The target is a bacterial YlxR domain-containing protein.

Target sequence: MPGPVRTCISCRAKKHPNELIRFNLDADHSLTINARARTGRSFYICQNRDCLNSATAKDACRVLKSPVTAEALATAIQNPLCQQR

Starting nanobody, numbered sequentially rather than by an antibody scheme: DVQLVESGGGLVQAGGSLRLSCAASGFTFSDYSMYWGRQAPGKGREWVSGISSDGSSTAYASSVKGRFTISRDNAKNTLYLQMNNLKPEDTALYYCVKAEISIGPGGRVRILSSYWGQGTQVTVSS

Predicted structure:
């Protein structure tokens, strides 16, 4: 499959971006789900229930190199596009 | 009993602004994450924006980022959504939602259930 791949923070699989949800940490320290503009760092989670339910704040912090609390992660994961089934 | 009462909706022209409020009672408001959801006619429910229990963390759907601002006043048990530069596609019934969250080992997050208010109608004319 040509094109770039990204790594899911939960299962560590490398997938095409259309199989993943992008979480972008903006300059104002809010998270934007599937943002078009690329500012700040992002992490990715597979578009499936298992990966969404296994995401941890520890992994998000590691990838972002920035603090993310479990509650902040939970807030972003409540997005309907992120909560399949 | 948990009660969430939304207000501030109405009819507004495109480019306009509205501020939604949600009065919360029946639980310790400051202990819970909150979010706004919406449902446009003939469409499924869409998550719009969320805020952590102390207000320190926020998240937005890409469709509203830069236009909408979520906030809360824990002393007044009130959640807010400031909506600027409104567009016809923002037309929807807007719901205040109490999030039920479980945090497990390693900071693993589970979303348990959510309590939804009655909603307030926002209509944006072109």
């Amino acid at each position: 499959m040509p094109g770039p791949v990204r790594t899911c923070i939960s299962c560590r699989a490398k997938k095409h971006p259309n199989e993943l949800i992008r979480f972008n940490l903006d300059a104002d320290h809010s998270l934007t789900i599937n943002a078009r503009a690329r500012t700040g760092r992002s992490f990715y989670i597979c578009q499936n229930r298992d990966c969404l339910n296994s995401a941890t704040a520890k992994d998000a912090c590691r990838v972002l190199k920035s603090p993310v609390t479990a509650e902040a992660l939970a807030t972003a994961i409540q997005n309907p596009l992120c909560q399949q089934r | 009993d948990v009660q969430l009462v939304e207000s501030g909706g109405g009819l507004v022209q495109a480019g306009g602004s509205l501020r939604l409020s949600c009065a919360a009672s029946g639980f310790t408001f400051s202990d819970y994450s909150m979010y706004w959801g919406r449902q446009a006619p003939g469409k499924g429910r869409e998550w719009v924006s969320g805020i952590s229990s102390d207000g320190s963390s926020t998240a937005y759907a890409s469709s509203v980022k830069g236009r909408f601002t979520i906030s809360r006043d824990n002393a007044k048990n009130t959640l807010y959504l400031q909506m600027n530069n409104l567009k016809p596609e923002d037309t929807a019934l807007y719901y205040c939602v109490k999030a039920e969250i479980s945090i497990g080992p390693g900071g693993r997050v589970r979303i348990l259930s959510s309590y939804w208010g009655q909603g307030t109608q926002v209509t944006v004319s072109s």

All structures and binding outcomes here are predictions from modeled complexes, not measurements.

The first variant carries valine in place of Ile111, in CDR3, and is predicted to bind the target more readily. Isoleucine packs against the target's Ala74 and Gln78. Valine keeps Gln78, trades Ala74 for Leu81, and forms a backbone hydrogen bond to the target's Asn53. The shorter side chain probably lets the loop settle differently while remaining hydrophobic. This variant becomes the working design.

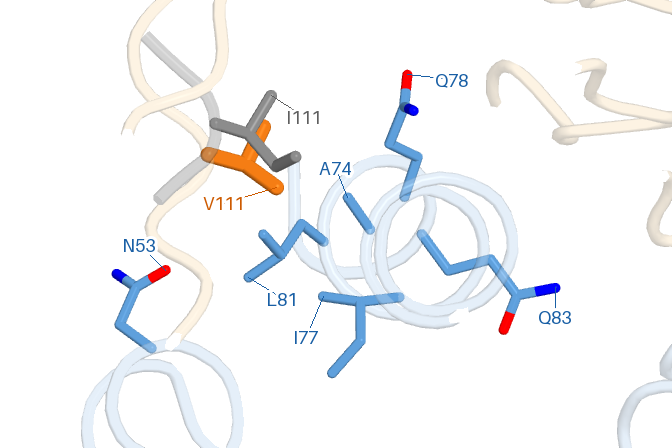
Valine in place of Ile111 near the target's Asn53, Ala74, Gln78 and Leu81, with the old side chain gray, the new one orange and target residues blue. Dashes in these pictures mark polar contacts in a single prediction; the text follows the consensus of the predictions, so the two can differ.

Modeling estimates that glutamine in place of Ser52 (CDR2), with tyrosine for Arg108, glutamine for Arg110 and glutamate for Leu112 (CDR3), greatly diminishes binding. No reliable pose emerges. The original serine rests against the target's Glu71, Arg108 against Ser54 and Thr56, and Arg110 against Asn53, while the leucine is peripheral. Several contacts are disturbed together, so no single mutation can be blamed.

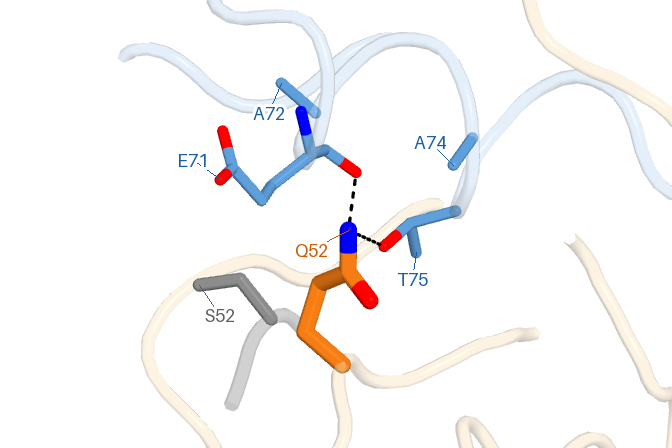
Glutamine in place of Ser52, near the target's Glu71 and Ala72.

For the variant with threonine in place of Ser33 (CDR1) and alanine in place of Ser57 (CDR2), predicted affinity improves. Threonine preserves serine's hydrogen bond to the target's Glu71 and, with its extra methyl group, also packs on Thr75. Alanine meets the target's Ala72 as serine did. The binder's Tyr35 gains contacts with Ala74 and Thr75, and its Trp47 with Ala76. Slightly more nonpolar surface may suit this alanine-rich helix, though the two effects cannot be separated. Both mutations join the working design.

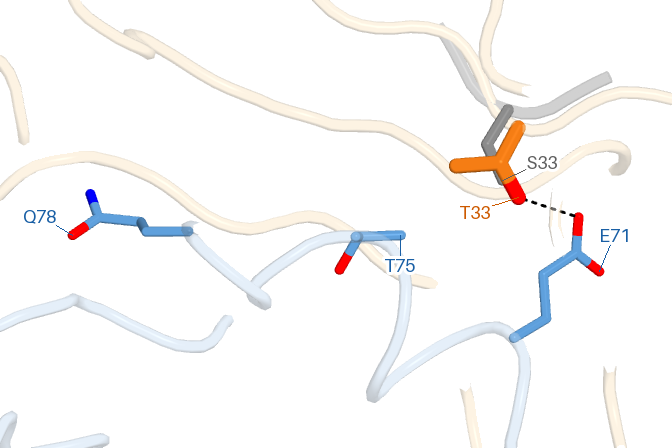
Threonine in place of Ser33, beside the target's Glu71, Thr75 and Gln78.

Given glycine in place of Thr33, glutamate for Ser52, valine for Gly107 and tyrosine for Arg110, the binder is expected to bind far less readily, and its placement is uncertain. Glycine removes the hydroxyl that bonds to the target's Glu71, and glutamate puts a like charge beside that same residue. Either could be costly, as could the CDR3 mutations.

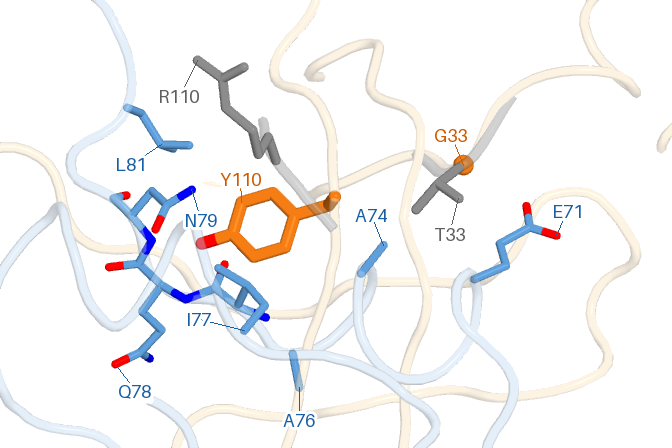
Tyrosine in place of Arg110 and glycine in place of Thr33, laid onto the earlier design's pose near the target's Glu71, Gln78 and Leu81.

The model estimates that valine in place of Gly107, with tyrosine in place of Ser114, sharply weakens binding. Again there is no dependable pose. Gly107 makes a backbone hydrogen bond with the target's Ala57, whereas Ser114 only grazes Leu81. Glycine can adopt backbone angles that branched residues resist, making its loss the likelier, though unproven, cause.

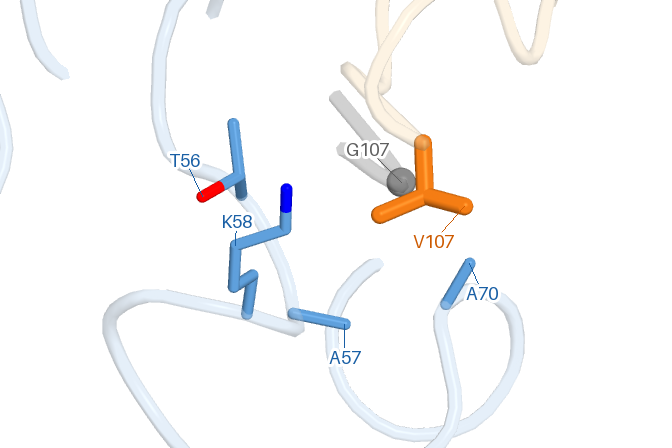
Valine in place of Gly107, near the target's Thr56, Ala57 and Lys58.

With tyrosine in place of Thr33 and leucine in place of Ala59, predicted affinity declines steeply and no convincing complex forms. Ala59, in CDR2, nestles among the target's Leu31, Thr75 and Ala76, and Thr33 lies against the same helix. Both replacements are much larger and may hold the two surfaces apart.

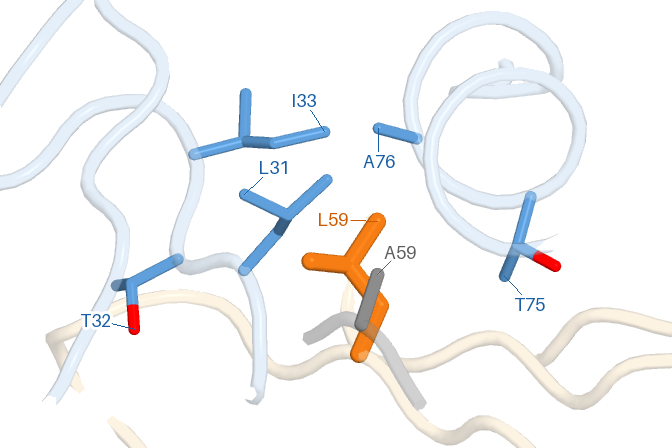
Leucine in place of Ala59, among the target's Leu31, Ile33, Thr75 and Ala76.

Carrying aspartate in place of Tyr32, valine for Tyr35, phenylalanine for Ile103 and isoleucine for Val109, the binder is predicted to bind much less readily. Position 32 contributes little before or after, but Val35 loses tyrosine's hydrogen bond to the backbone of the target's Ala74 and its packing on Thr75. Phe103 still meets Ala70, while Ile109 shifts from Ala70 toward Ile77. The binder's Gly106 loses its backbone bonds to the target's Ala57 and Lys58, and its Asp54 approaches the like-charged Glu71. The damage appears to be spread across the loops.

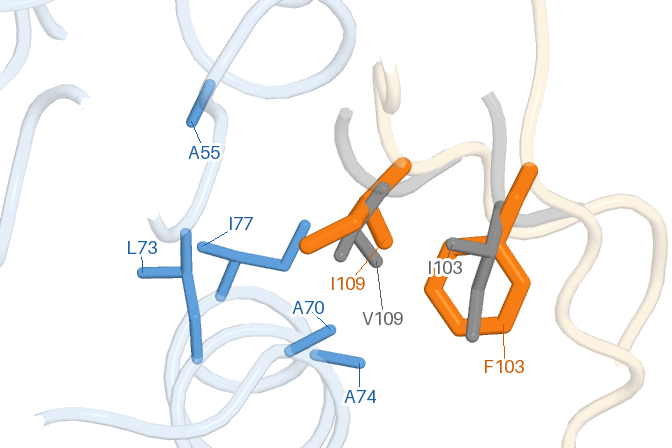
Isoleucine in place of Val109 and phenylalanine in place of Ile103, near the target's Ala70, Leu73 and Ile77.

By the model's estimate, histidine in place of Arg110 and alanine in place of Val111 diminish binding. The local contacts hardly explain it: histidine packs on the target's Asn53 as arginine did, and alanine makes a backbone hydrogen bond there, where the valine of the working design now only brushes the surface. Farther away, the binder's Thr33 loses its bond to Glu71, Tyr35 releases Ala74 and Thr75, and Asp54 nears Glu71. This suggests a shift in how the whole binder sits.

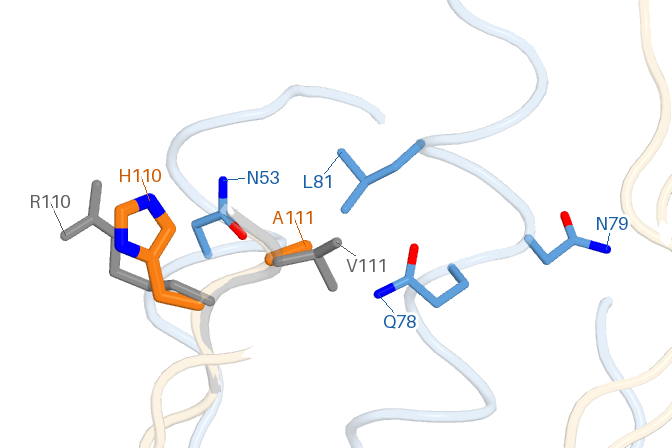
Alanine in place of Val111 and histidine in place of Arg110, near the target's Asn53, Gln78 and Leu81.

For glutamine in place of Thr58, in CDR2, computed affinity holds about steady. Either residue bonds to the target's Leu31 through the backbone, which probably explains why the exchange matters little. The binder's Trp116 gains a contact with Pro80 without evident benefit, and the working design keeps threonine.

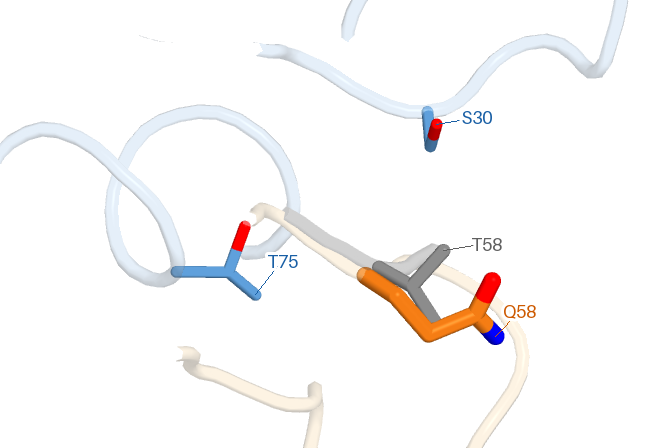
Glutamine in place of Thr58, near the target's Ser30 and Thr75.

With phenylalanine in place of Thr33, histidine for Thr58, isoleucine for Ala59 and phenylalanine for Leu112, the binder is expected to bind far less readily. The model cannot settle on a pose. Leu112 has no lasting contact to lose, but positions 33 and 59 are again enlarged together, and phenylalanine cannot donate a hydrogen bond to the target's Glu71. Crowding against the helix is a plausible cause.

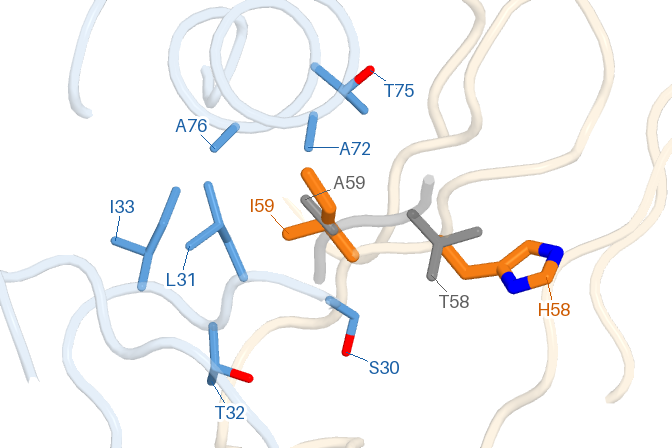
Isoleucine in place of Ala59 and histidine in place of Thr58, near the target's Ser30, Leu31, Thr75 and Ala76.

Modeling indicates that valine in place of Ala59 and valine in place of Ile101 greatly reduce binding. Val59 keeps alanine's partners and adds the target's Ile33, but Val101, in CDR3, loses Ala74 and merely skims Gln78. The binder's Trp47 leaves Ala76, Arg108 loses contacts with Asn53 and Thr56, and Asp54 nears Glu71. One side chain may now be too large and the other too short.

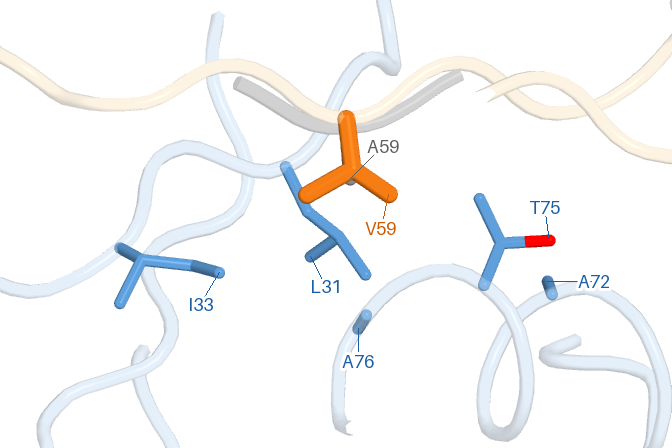
Valine in place of Ala59, among the target's Leu31, Ile33, Thr75 and Ala76.

For serine in place of Tyr32, in CDR1, predicted affinity is essentially unchanged. Tyrosine only grazes the target's Glu71 and serine makes no persistent contact, so the ring seems dispensable. The working design stays as it is.

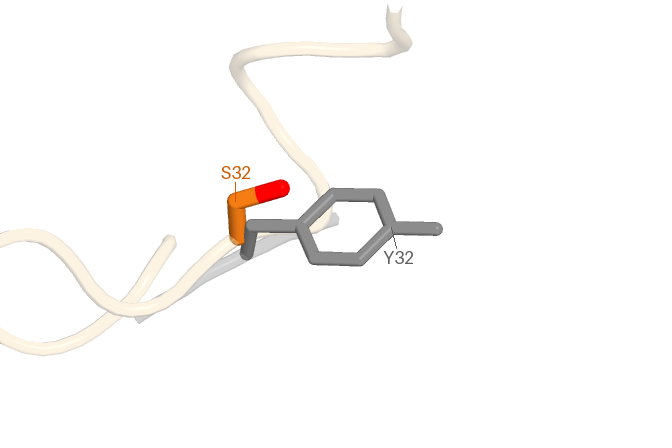
Serine in place of Tyr32, with no target residue close enough to be drawn.

Given serine in place of Tyr32, threonine for Ser52, glutamine for Thr58 and glutamate for Ser102, the binder is predicted to bind more readily. Thr52 keeps serine's contact with the target's Glu71 and adds Ala72. Ser32 remains marginal, Gln58 keeps the backbone bond to Leu31, and position 102 stays clear of the target. The binder's Ile101 gains Glu71, although Tyr35 loses Ala74 and Thr75, and Trp47 loses Ala76. Since Ser32 and Gln58 are each neutral alone, threonine's added methyl group is a reasonable explanation, but Glu102 or the combination could also contribute. All four enter the working design.

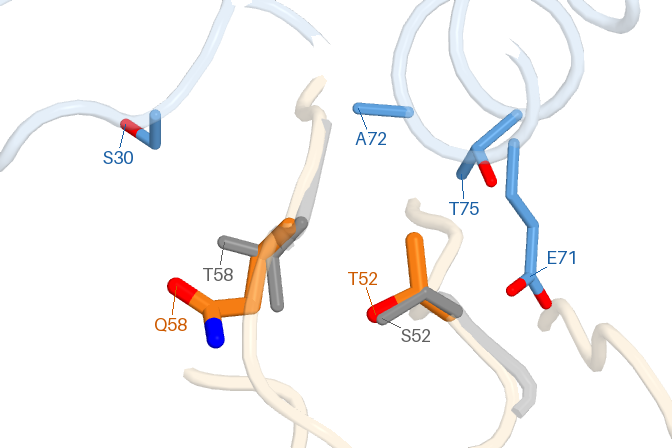
Threonine in place of Ser52 and glutamine in place of Thr58, near the target's Ser30, Glu71 and Ala72.

The model estimates that phenylalanine in place of Val109 sharply diminishes binding. Valine, in CDR3, packs on the target's Ala70, Leu73 and Ala74 while its backbone bonds to Ala55. Phenylalanine reaches Ile77 but gives up Ala70 and the backbone bond. The binder's Ile101, Arg108 and Arg110 also lose contacts. The ring appears too bulky for this hydrophobic site, displacing the loop around it.

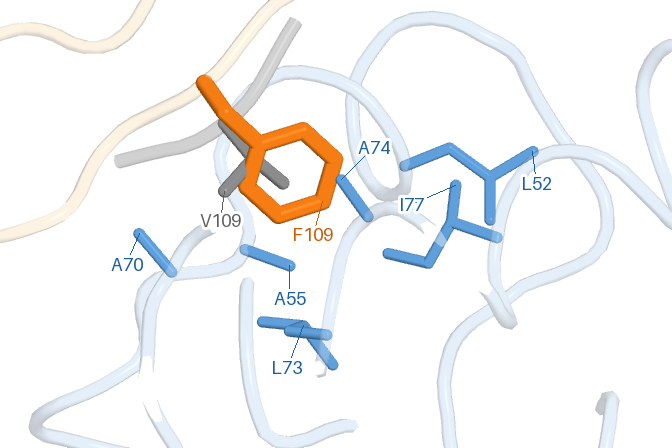
Phenylalanine in place of Val109, among the target's Ala55, Ala70, Leu73, Ala74 and Ile77.

For the variant with lysine in place of Gly50 (CDR2) and phenylalanine in place of Ile101, computed affinity falls steeply, with no trustworthy pose. Gly50 lies just within reach of the target's Thr75, and Ile101 packs on Glu71 and Ala74. A long charged chain or a rigid ring might each obstruct this face of the helix.

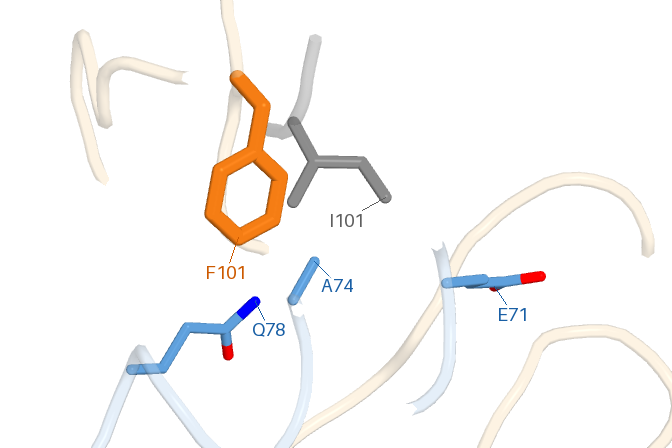
Phenylalanine in place of Ile101, laid onto the earlier design's pose beside the target's Glu71, Ala74 and Gln78.

With serine in place of Gln58 and phenylalanine in place of Ala59, the binder is expected to bind much less readily. Phenylalanine adds the target's Ala72 and Thr75 to alanine's partners, Leu31 and Ala76. However, position 58 loses its backbone bond to Leu31, and the binder's Lys65 no longer packs on the target's Thr32. The ring may wedge the paired backbones apart, though serine could share the blame.

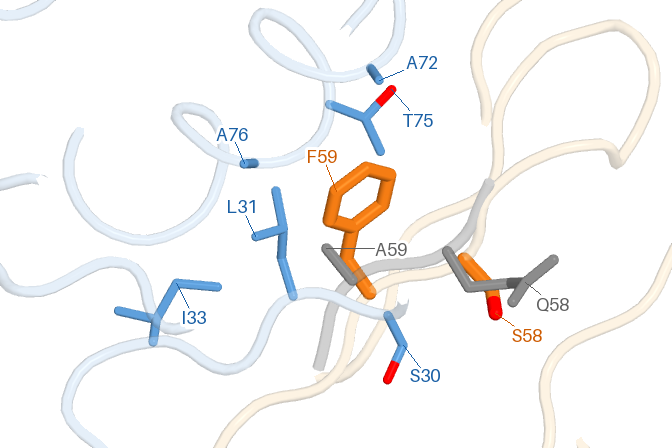
Phenylalanine in place of Ala59 and serine in place of Gln58, near the target's Ser30, Leu31, Ala72 and Ala76.

Modeling suggests that isoleucine in place of Thr33, phenylalanine for Ile103, isoleucine for Gly107 and threonine for Val109 weaken binding. Ile33 packs on the target's Glu71 and Thr75 but has no hydroxyl for the hydrogen bond. Phe103 leaves Ala70, and Ile107 loses the backbone bond to the target's Ala57. Thr109, shaped like valine but polar, keeps only Ala74. Every mutated position gives something up, so the loss is probably shared.

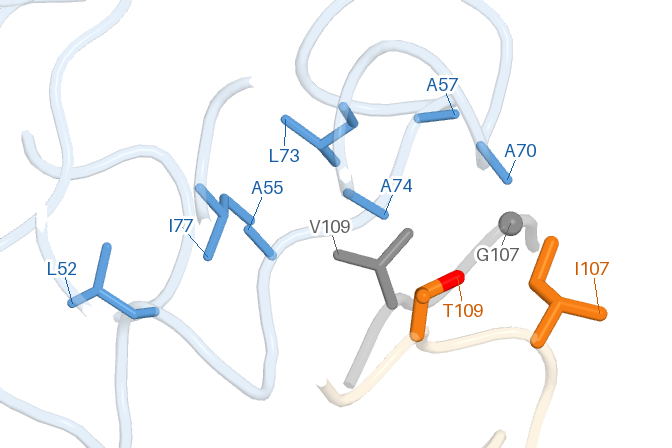
Threonine in place of Val109 and isoleucine in place of Gly107, near the target's Ala55, Ala57, Leu73 and Ala74.

For leucine in place of Thr52, glycine for Ala59, tyrosine for Gly106 and tyrosine for Arg110, predicted affinity drops sharply and no credible pose is found. Leucine adds bulk beside the target's Glu71 and Ala72, while glycine removes the methyl group that meets Leu31 and Ala76. The tyrosines may disturb the backbone bond from Gly106 to the target's Lys58 and the packing of Arg110 on Asn53. These effects cannot be disentangled.

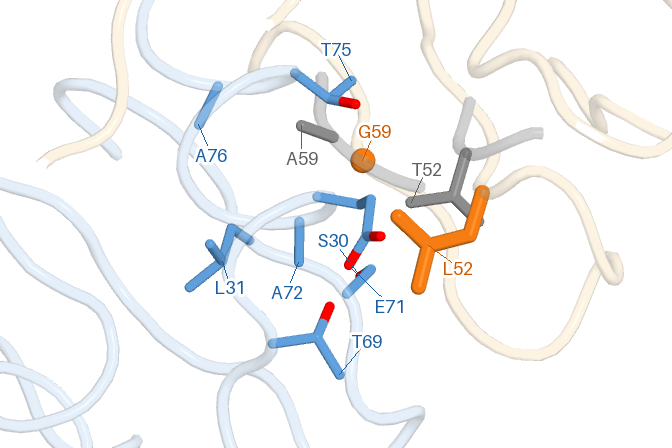
Leucine in place of Thr52 and glycine in place of Ala59, near the target's Leu31, Glu71, Ala72 and Ala76.

Carrying lysine in place of Thr33, tryptophan for Thr52, glycine for Ser53 and threonine for Gly107, the binder is predicted to bind far less readily, and its position is unresolved. Three small hydroxyl-bearing residues around the target's Glu71 disappear, along with the glycine that bonds to its Ala57. Lysine could in principle pair with the glutamate, but any such benefit seems outweighed by crowding and lost hydrogen bonds.

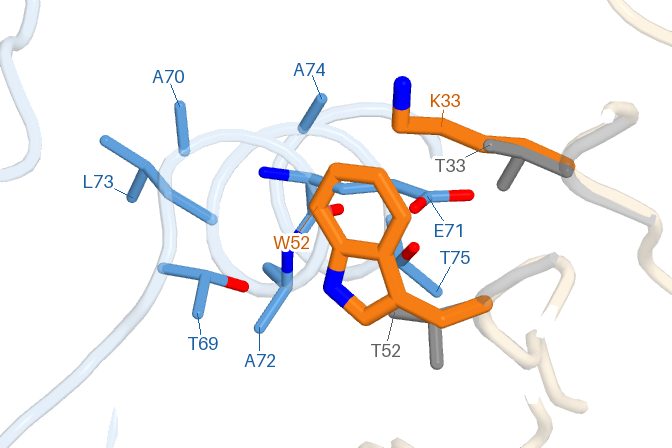
Tryptophan in place of Thr52 and lysine in place of Thr33, laid onto the earlier design's pose near the target's Glu71, Ala72 and Thr75.

The best design overall combines Ser32, Thr33, Thr52, Ala57, Gln58, Glu102 and Val111. It is predicted to bind far better than the starting nanobody, with a confidently modeled interface.

Final sequence: DVQLVESGGGLVQAGGSLRLSCAASGFTFSDSTMYWGRQAPGKGREWVSGITSDGSAQAYASSVKGRFTISRDNAKNTLYLQMNNLKPEDTALYYCVKAEIEIGPGGRVRVLSSYWGQGTQVTVSS

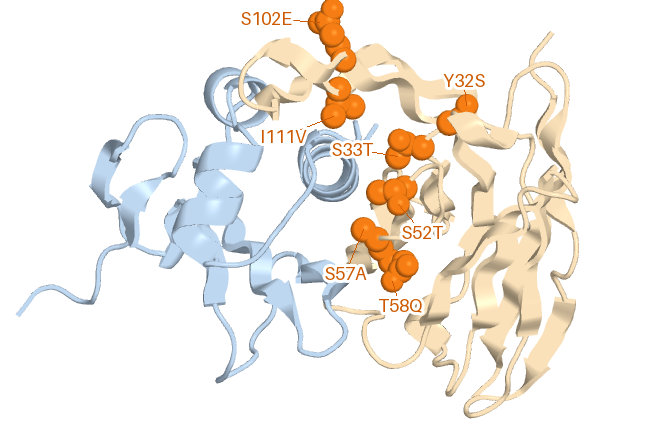
The final complex, with the target pale blue, the binder pale orange and side chains that differ from the start shown as orange spheres.

Against this target, the predictions favor compact side chains along the helix from Ala70 to Gln78. Its Glu71 is best met by small hydroxyl-bearing residues: Thr33 and Ser53 for hydrogen bonds, and Thr52 for packing. The nonpolar surface suits alanine at binder position 59, isoleucine at 101 and 103, and valine at 109 and 111, with Tyr35 and Trp47 covering Gln78.

Backbone pairing holds either side. The binder's Gln58, Tyr60 and Ser62 bond to the target's Leu31 and Ile33, supported by salt bridges from Lys65 to Asp26 and Asp28. In CDR3, Gly106, Gly107 and Val109 pair with the target's Lys58, Ala57 and Ala55, while Arg108 and Arg110 pack nearby. The framework contacts remain untested by mutation, and binder positions 32 and 58 tolerate some change.

The predictions disfavor large residues at binder positions 33, 52 and 109, anything but alanine among those tried at 59, loss of the CDR3 glycines, and negative charge near Glu71. Most of these warnings come from combined mutations, and only phenylalanine at 109 is isolated. Added packing appears to help when it leaves the existing backbone pairing in place.